# Mutations in a minibinder against UPF0311 protein GCM10010915_00770, residue by residue

The target is UPF0311 protein GCM10010915_00770 from Microbacterium, possibly a single domain of it.

Target sequence: MTELVWHDGVPQPRLEHVLTIRLELDGAHTTPTMGSGVQHGQVGVMSGSFEGPRLRGRALPAGGDSPLVLRHGIAQLDARYFLEVDDGTLIRIHNRGIFRMPPEVRERVNRGEDVSPNEYYIRTSPTFEVPEGPHDWLCQYTFVGYGRRDDRGNEISYFLVH

The binder is a 79-residue helical minibinder. It was the first reference, and each variant was compared with the best design so far.

Starting binder: SRNFSPEERARRRRLRRQVQGGNRFEFLEGLDELKGLTEAQEEAKEKLKALLEEVEGKELTEEQEDELVRLVNQVYPRK

Predicted complex (target, then binder):
Amino acid sequence: MTELVWHDGVPQPRLEHVLTIRLELDGAHTTPTMGSGVQHGQVGVMSGSFEGPRLRGRALPAGGDSPLVLRHGIAQLDARYFLEVDDGTLIRIHNRGIFRMPPEVRERVNRGEDVSPNEYYIRTSPTFEVPEGPHDWLCQYTFVGYGRRDDRGNEISYFLVH
Amino acid sequence: SRNFSPEERARRRRLRRQVQGGNRFEFLEGLDELKGLTEAQEEAKEKLKALLEEVEGKELTEEQEDELVRLVNQVYPRK
């Protein structure tokens, strides 16, 4: 049970890490700039794993991310895929968020330089659809995700908002 | 076998990662953001885009990796 903490009449959020998902993505395609001024992307989930204090398993090789690519290095992430828990339970995740990388940071990345997660922004807000059972707390709370790029690919850690 | 320094191997790994999978969106966007390029840099940029289309969904061969690094060095000269 988590009590609300108030500072000057404003409740203070408290976050608890509950799982980290690592995905391998492939098959990336991007449309031309549409009449609306944006580009659409698609990339498929090829494999993945997840682990947390209460559950672990894999991402199924299906589904993917359909980002909306905006200008100024901003993309709206929109991923839909399945997680399979070690006990065989299938969970649907819909992960939306913002990816933002300043052009000068992207230039360094494109030169092959390593960059800190503090130099770019990957934040998400997932929703889960879960069958009734030991994992259904995932559809009873709000979550936020913190993403990073590394040598193993893209990784997002998810936190329950108390 | 090819003998790169640890630093060069790490850079090549990062570049392979950057042009594959979901990361290629950012790589291509970065190319389109470049301004004030010389004629030689514009040519290298177009060759990079063609290479990325050629290798989409595939592992890079050693020859393709070497070309990737060469073209990146032409578009993004080290300072």
């Amino acid at each position: 049970m988590t009590e609300l903490v108030w500072h000057d009449g404003v409740p203070q959020p408290r976050l608890e890490h509950v799982l980290t998902i690592r995905l391998e993505l492939d098959g990336a395609h991007t449309t031309p700039t549409m009449g609306s001024g944006v580009q659409h992307g698609q990339v498929g989930v090829m494999s993945g794993s997840f682990e947390g204090p209460r559950l672990r398993g894999r991402a199924l090789p299906a589904g993917g991310d359909s980002p909306l690519v905006l200008r100024h290095g901003i993309a709206q992430l929109d991923a839909r895929y399945f997680l399979e828990v070690d006990d065989g339970t299938l969970i649907r995740i819909h992960n939306r968020g913002i990816f933002r990388m300043p052009p000068e940071v992207r230039e360094r990345v494109n030169r092959g330089e390593d960059v800190s997660p503090n130099e770019y922004y990957i934040r998400t807000s997932p929703t889960f659809e879960v069958p009734e059972g030991p994992h259904d707390w995932l559809c009873q709370y709000t979550f936020v995700g913190y993403g990073r790029r590394d040598d193993r690919g893209n990784e997002i850690s998810y936190f329950l908002v108390h | 076998s090819r003998n790169f320094s640890p630093e060069e191997r790490a850079r090549r790994r990062r570049l392979r990662r950057q042009v594959q999978g979901g990361n290629r969106f950012e790589f291509l966007e970065g190319l389109d953001e470049l301004k004030g390029l010389t004629e030689a840099q514009e040519e290298a940029k177009e060759k990079l885009k063609a290479l990325l289309e050629e290798v989409e969904g595939k592992e890079l061969t050693e020859e393709q990796e070497d070309e990737l690094v060469r073209l990146v060095n032409q578009v993004y000269p080290r300072k």

The site combined a helix (target Arg106 to Arg111), strand residues such as Val43, Val69, Phe99 and Arg149, and loops around His72, Gly112 to Asp114 and Asp150 to Gly153. It was rich in arginine, with acidic patches in the loops and a few greasy spots. The structures here are predicted and the binding outcomes were derived from them by computation; nothing was measured.

## 1. Arg14 to Pro and Gly30 to Ala

The sequence containing Arg14 to Pro and Gly30 to Ala was predicted to bind the target much more loosely, so the reference stayed as it was. Binder Arg14, in helix 1, had hydrogen-bonded to the backbone of target Gly112 and lain against Glu113 and Asp114. Gly30, in helix 2, had only grazed Arg106 and Asn110. The variant gave no reliable pose, so its new contacts can't be read. Proline disrupts helices and has no positive charge to offer the acidic pair, which may be why, but the two mutations weren't separated.

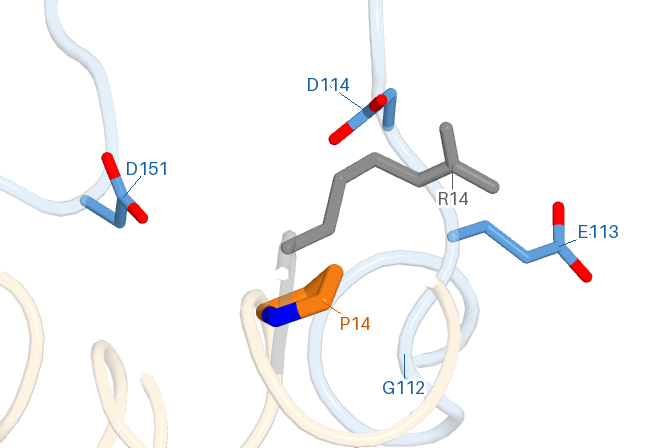
Close-up of Arg14 to Pro near target Gly112, Glu113, Asp114 and Asp151, with the old side chain in gray, the new one in orange and the target's residues in blue. Throughout, dashed lines are the polar contacts of just the one model drawn; only those that persist from model to model count as bonds in the text.

## 2. Leu15 to Gly

Adding Leu15 to Gly to the binder was expected to make binding much weaker, and the reference was kept. Leu15, in helix 1, had rested on target Gly112. Glycine has no side chain to do that, and the model again lacked a trustworthy pose. The likely reason is the lost greasy bulk, perhaps along with the extra flexibility glycine gives a helix.

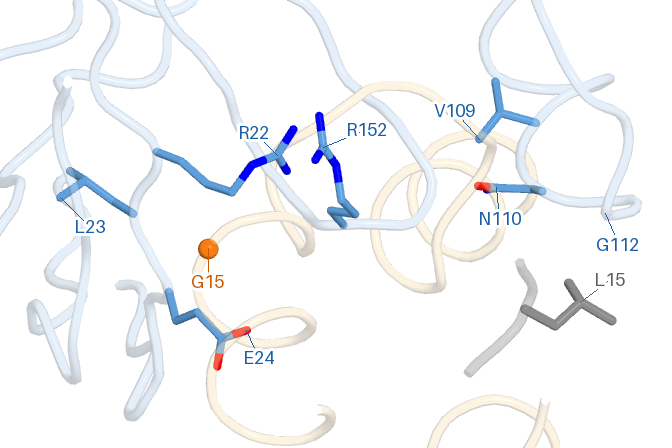
Close-up of Leu15 to Gly, the variant laid onto the earlier design's pose, with target residues including Val109, Asn110, Gly112 and Arg152.

## 3. Gly22 to Thr and Phe25 to Tyr

Variant Gly22 to Thr plus Phe25 to Tyr, scored against the target: a predicted loss in affinity. The reference didn't change. In the loop before helix 2, Gly22 had brushed target Leu25 and Val43, and Thr22 now sat against Val43. Phe25 had covered Thr30 and Gly41, while Tyr25 covered Thr30 and Val69. Elsewhere, binder Arg17 lost its hydrogen bond to the backbone of Arg152, and Glu56 lost its bond to His29. Those losses may outweigh the new packing, though neither mutation can be blamed alone.

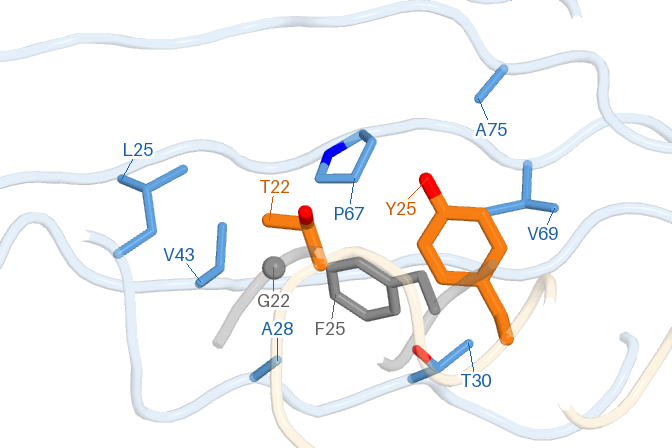
Close-up of Phe25 to Tyr and Gly22 to Thr, with target Leu25, Thr30, Val43, Pro67 and Val69 among the residues drawn.

## 4. Leu15 to Ser and Tyr76 to Ser

With Leu15 to Ser and Tyr76 to Ser, this binder was predicted to grip the target far worse, and the reference stood. Leu15 had packed against target Gly112. Tyr76, near the binder's C-terminus, had packed on Glu107, Asn110 and Arg111 and hydrogen-bonded to Asn110. Neither serine held a steady contact, and the binder settled in a different pose. Serine is probably too small and polar to replace either side chain, but the pair doesn't show which loss mattered more.

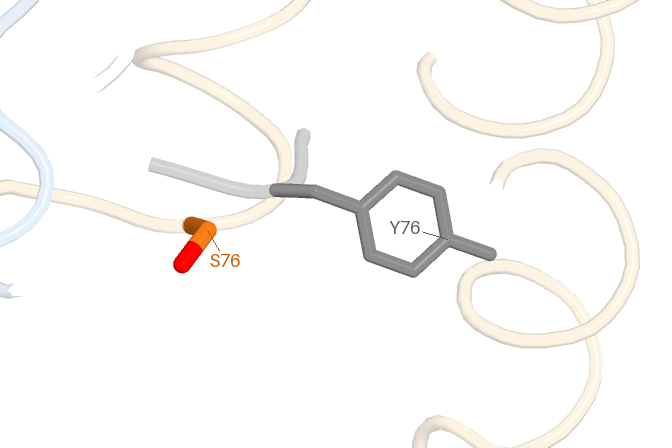
Close-up of Tyr76 to Ser, the old binder laid onto the new pose, with no target residue close enough to be drawn.

## 5. Asn23 to Tyr

Binding to the target after Asn23 to Tyr: improved, tentatively, by prediction. This variant became the new reference, so Tyr23 was carried forward. Asn23, in the loop before helix 2, had hardly touched target Arg149 and Asn154; Tyr23 packed on Arg149. Binder Glu33 swapped its salt bridge with Arg106 for a hydrogen bond to His72, and Gln18 and Glu29 each lost a hydrogen bond. A plausible reason for the gain is that a broad aromatic ring covers an arginine side chain better than asparagine can.

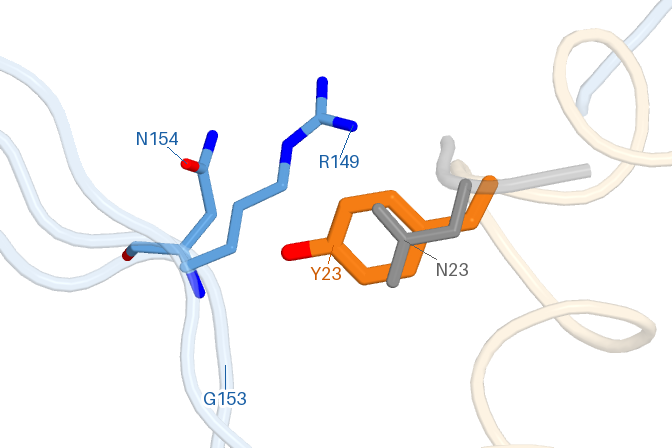
Close-up of Asn23 to Tyr beside target Arg149, Gly153 and Asn154.

## 6. Tyr23 to Lys

The sequence containing Tyr23 to Lys was predicted to bind the target more loosely than the reference, which kept Tyr23. Lysine still packed on target Arg149, but that put two positive charges together, a likely reason for the drop. Binder Glu33 also lost its contacts with His72, and Arg17 came close to the like-charged Arg152.

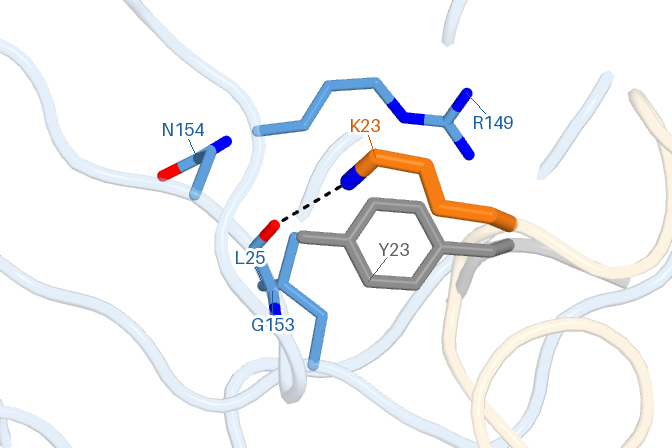
Close-up of Tyr23 to Lys, with target Leu25, Arg149, Gly153 and Asn154.

## 7. Glu29 to Lys and Gly30 to Arg

Adding Glu29 to Lys and Gly30 to Arg to the binder was expected to make binding weaker, and the reference was retained. In helix 2, Glu29 had only grazed target Gln39 and Val69; Lys29 hydrogen-bonded to Gln39 and packed on Val69. Gly30 had been similarly marginal, while Arg30 packed on Arg106 and Asn110. More contact didn't mean better predicted binding. The added positive charge facing an arginine-rich surface may explain it, but the mutations were tested only together.

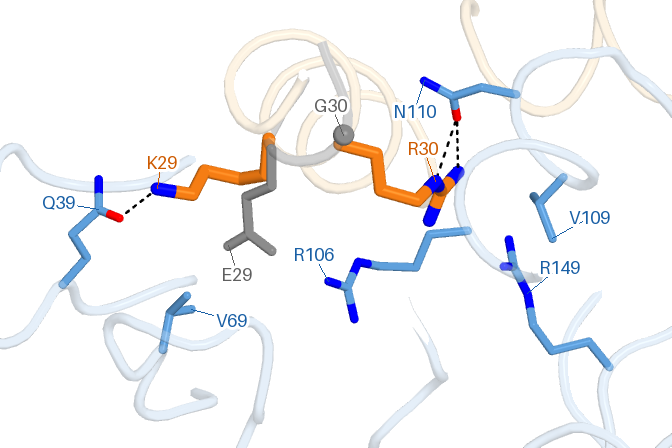
Close-up of Gly30 to Arg and Glu29 to Lys, with target Gln39, Val69, Arg106 and Asn110 among the residues drawn.

## 8. Gly22 to Phe and Glu26 to Trp

Variant Gly22 to Phe plus Glu26 to Trp, scored against the target: a predicted loss in affinity, with no change of reference. Gly22 had made a backbone hydrogen bond with target Leu25; Phe22 packed on Leu77 and Phe99. Glu26, in helix 2, had packed on Phe99 and formed salt bridges with Arg106 and Arg149. Trp26 spread over Gly73 to Ala75, Phe99 and Arg106, but it couldn't form salt bridges. That lost charge pairing is a reasonable suspect, though Phe22 may share the blame.

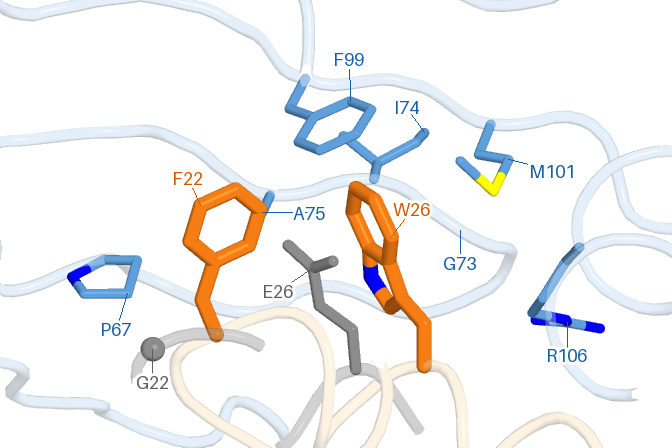
Close-up of Glu26 to Trp and Gly22 to Phe, with target Gly73, Ile74, Phe99 and Arg106 among the residues drawn.

## 9. Glu26 to Leu and Gly30 to Val

With Glu26 to Leu and Gly30 to Val, this binder was predicted to grip the target far worse, and the reference held. Leu26 packed on target Phe99, Met101 and Arg106 but gave up Glu26's salt bridges with Arg106 and Arg149. Val30 packed on Arg106 and Asn110, where Gly30 had barely reached. Losing the negative charge between two arginines probably hurt, but Val30's share is unknown.

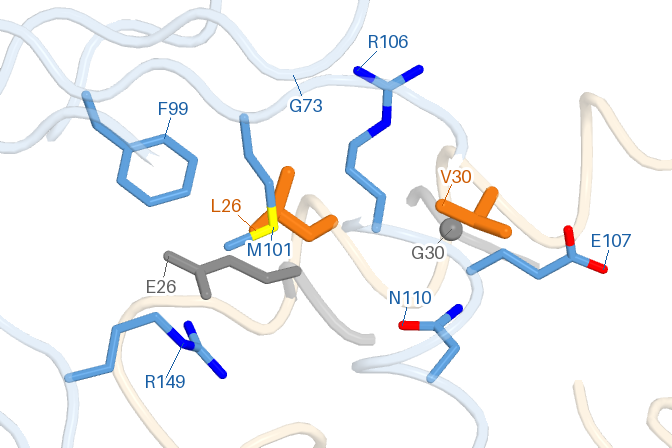
Close-up of Glu26 to Leu and Gly30 to Val, with target Phe99, Met101, Arg106, Asn110 and Arg149 among the residues drawn.

## 10. Phe27 to Tyr

Binding to the target after Phe27 to Tyr: about unchanged, tentatively, by prediction. The reference kept Phe27. In helix 2, Phe27 had packed on target Asn110 while its own backbone hydrogen-bonded to that residue. Tyr27 kept both contacts, and its side chain added a hydrogen bond to Asn110's backbone. The benefit may have been offset by the cost of pulling a polar hydroxyl away from water.

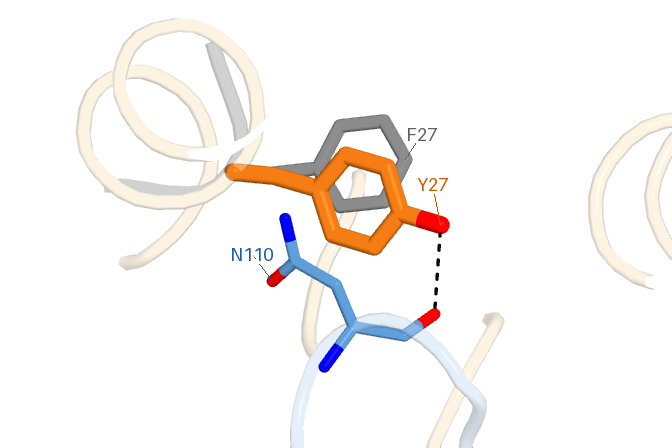
Close-up of Phe27 to Tyr at target Asn110.

## 11. Tyr23 to Asn and Glu56 to Lys

The sequence containing Tyr23 to Asn and Glu56 to Lys was predicted to bind the target more loosely, leaving the reference in place. Asn23 barely reached target Arg149, which Tyr23 had covered. At the loop position 56, both glutamate and lysine only skimmed Ala28 and His29. Gln18 and Glu33 gained polar contacts, while Glu26 lost its salt bridge with Arg106. The missing aromatic cover is the likelier cause, though the pair can't prove it.

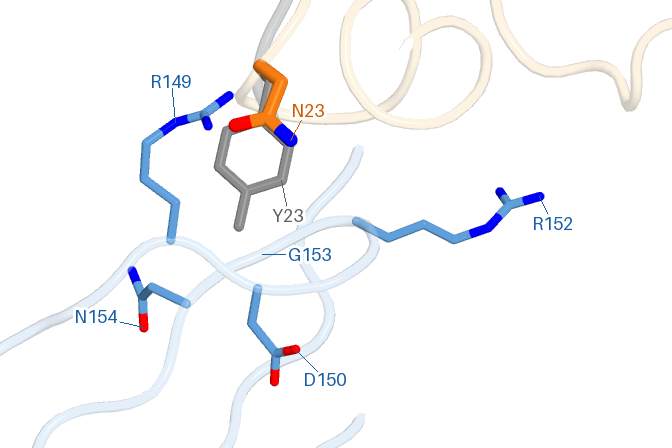
Close-up of Tyr23 to Asn, with target Arg149, Asp150, Arg152, Gly153 and Asn154.

## 12. Leu15 to Ile and Glu56 to Pro

Adding Leu15 to Ile and Glu56 to Pro to the binder was expected to make binding about the same, and the reference wasn't replaced. Ile15 packed on target Gly112 just as Leu15 had. Pro56 lost the slight touch on Ala28 and His29. Isoleucine is as large and greasy as leucine, which fits the flat result.

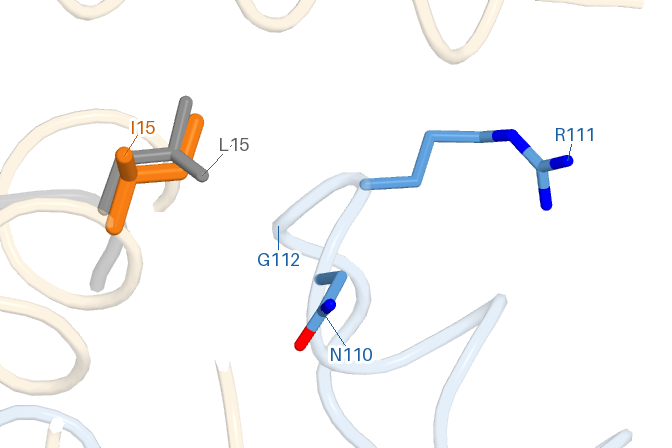
Close-up of Leu15 to Ile, with target Asn110, Arg111 and Gly112.

## 13. Tyr23 to Thr

Variant Tyr23 to Thr, scored against the target: a predicted loss in affinity, so Tyr23 remained in the reference. Threonine still touched target Arg149, and binder Phe25 gained packing on Pro67. Threonine is smaller and has no ring, so it probably covered the arginine less well.

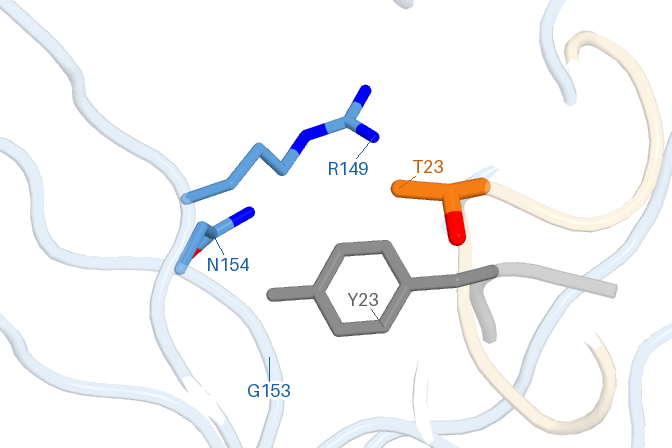
Close-up of Tyr23 to Thr, with target Arg149, Gly153 and Asn154.

## 14. Arg11 to His and Glu29 to Met

With Arg11 to His and Glu29 to Met, this binder was predicted to grip the target worse, and the reference carried on. In helix 1, His11 kept Arg11's hydrogen bond to the backbone of target Arg111 and its packing on Gly112. Met29 packed on Val69 and Gly73, more than Glu29 had managed. However, binder Glu33 lost its hydrogen bond and packing at His72. That may have contributed, but the contacts don't settle the matter.

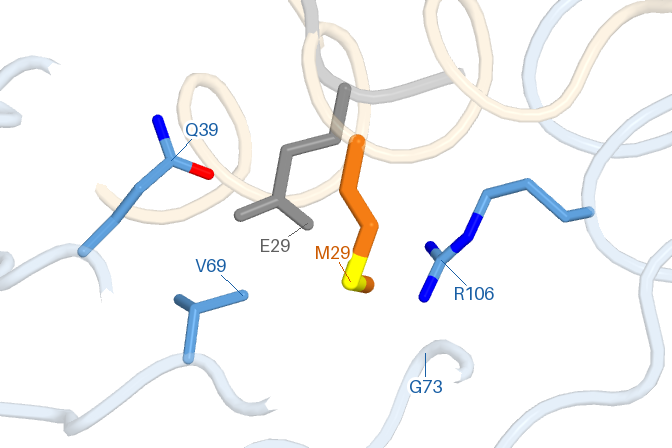
Close-up of Glu29 to Met, with target Gln39, Val69, Gly73 and Arg106.

## 15. Gly22 to Pro and Leu34 to Ala

Binding to the target after Gly22 to Pro and Leu34 to Ala: improved, tentatively, by prediction. Both mutations entered the new reference alongside Tyr23. Pro22 packed on target Leu25, replacing Gly22's backbone hydrogen bond there. Ala34, in a loop, gave up Leu34's packing on Glu107. Tyr23 now also reached Gly153, and Glu33 hydrogen-bonded to the backbone of His72. Proline may have helped by stiffening the loop that carries Tyr23, but the pair leaves the credit undivided.

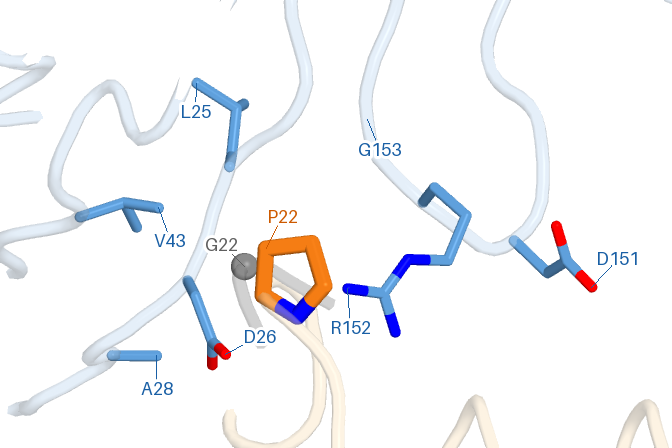
Close-up of Gly22 to Pro, with target Leu25, Val43, Arg152 and Gly153 among the residues drawn.

## 16. Pro22 to Gly and Tyr23 to Asn

The sequence containing Pro22 to Gly and Tyr23 to Asn was predicted to bind the target much more loosely, and the reference kept Pro22 and Tyr23. This put the starting residues back at both positions while keeping Ala34. Gly22 barely touched target Leu25 and Val43. Asn23 packed on Arg149 but lost Tyr23's contacts with Gly153. The pose shifted, and Glu26 lost its salt bridge with Arg106. Losing a stiff residue and an aromatic one together may explain the size of the drop.

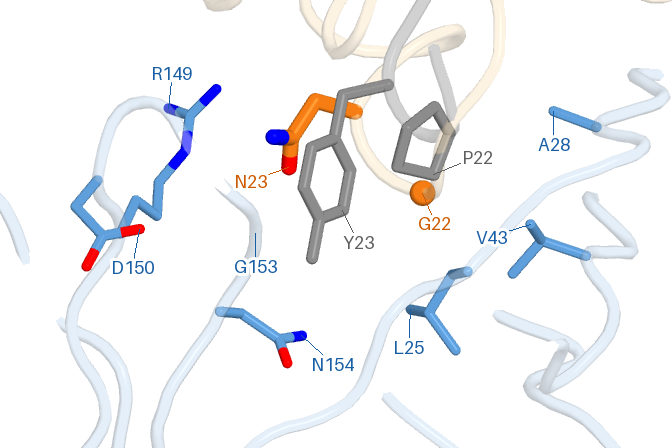
Close-up of Pro22 to Gly and Tyr23 to Asn, with target Leu25, Val43, Arg149 and Gly153 among the residues drawn.

## 17. Phe27 to Tyr, on the newer reference

Adding Phe27 to Tyr to the binder was expected to make binding no different, and Phe27 stayed in the reference. Tyr27 again kept the packing and backbone hydrogen bond at target Asn110 and added a side-chain bond to that residue's backbone. Meanwhile, Arg13 lost a salt bridge with Asp151 and Gln18 lost a hydrogen bond to the backbone of Val109. Gains and losses may simply have cancelled.

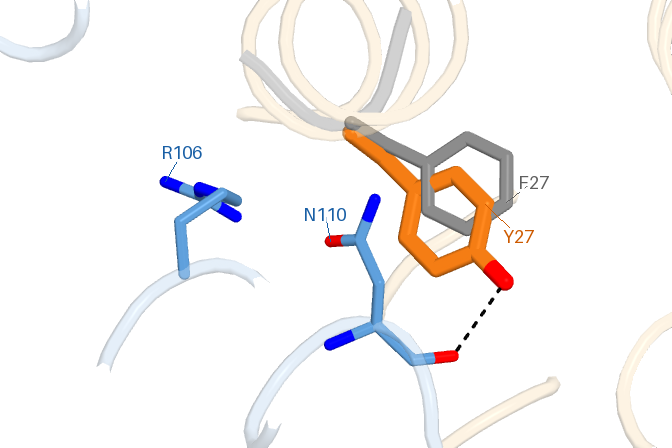
Close-up of Phe27 to Tyr, with target Arg106 and Asn110.

## 18. Tyr23 to Asn, on the newer reference

Variant Tyr23 to Asn, scored against the target: a predicted loss in affinity, so the reference was unchanged. Pro22 was still present, which isolates the change at position 23. Asn23 hydrogen-bonded to target Arg149 but lost Tyr23's packing there and its contacts with Gly153. One polar bond probably didn't make up for the aromatic surface.

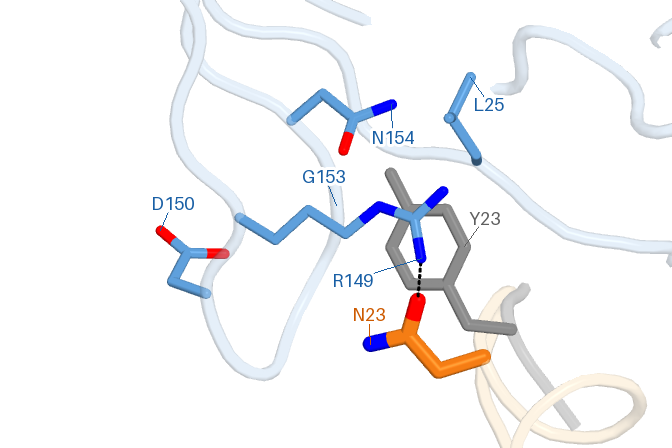
Close-up of Tyr23 to Asn, with target Leu25, Arg149, Asp150, Gly153 and Asn154.

## The final design

The best design carried Asn23 to Tyr, Gly22 to Pro and Leu34 to Ala, and was predicted to bind far better than the starting binder.

Final binder: SRNFSPEERARRRRLRRQVQGPYRFEFLEGLDEAKGLTEAQEEAKEKLKALLEEVEGKELTEEQEDELVRLVNQVYPRK

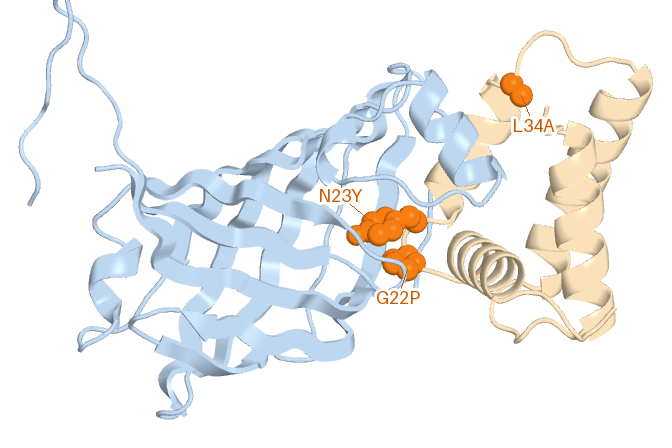
The whole final complex, target in pale blue and binder in pale orange, with the side chains that differ from the start shown as orange spheres.

## What this target wants from a binder

The predictions favor an aromatic side chain at position 23, over target Arg149 and Gly153. This is the best-supported lesson: lysine, threonine and asparagine each did worse there when tested alone. Proline at 22 looks like a good neighbor, though its gain came together with Leu34 to Ala.

Position 15 favors a large greasy residue against target Gly112. Leucine worked and isoleucine seemed equivalent, while glycine alone was much worse and serine failed in a pair. Position 27 accepts phenylalanine or tyrosine at Asn110.

Charge should complement the site. Glu26 pairs with target Arg106 and Arg149, and both greasy replacements lost out, though always with a partner mutation. Arg14 suits the loop around Gly112 to Asp114, and proline there is best avoided. Tyr76 appears useful against the helix at Glu107 to Arg111, but it was only tested alongside a change at Leu15.

Be wary of filling Gly30: alanine, arginine and valine all appeared in losing pairs, so the warning is shared with their partners. Above all, don't judge a mutation by added contact alone, because several variants touched more of the target and were still predicted to bind worse.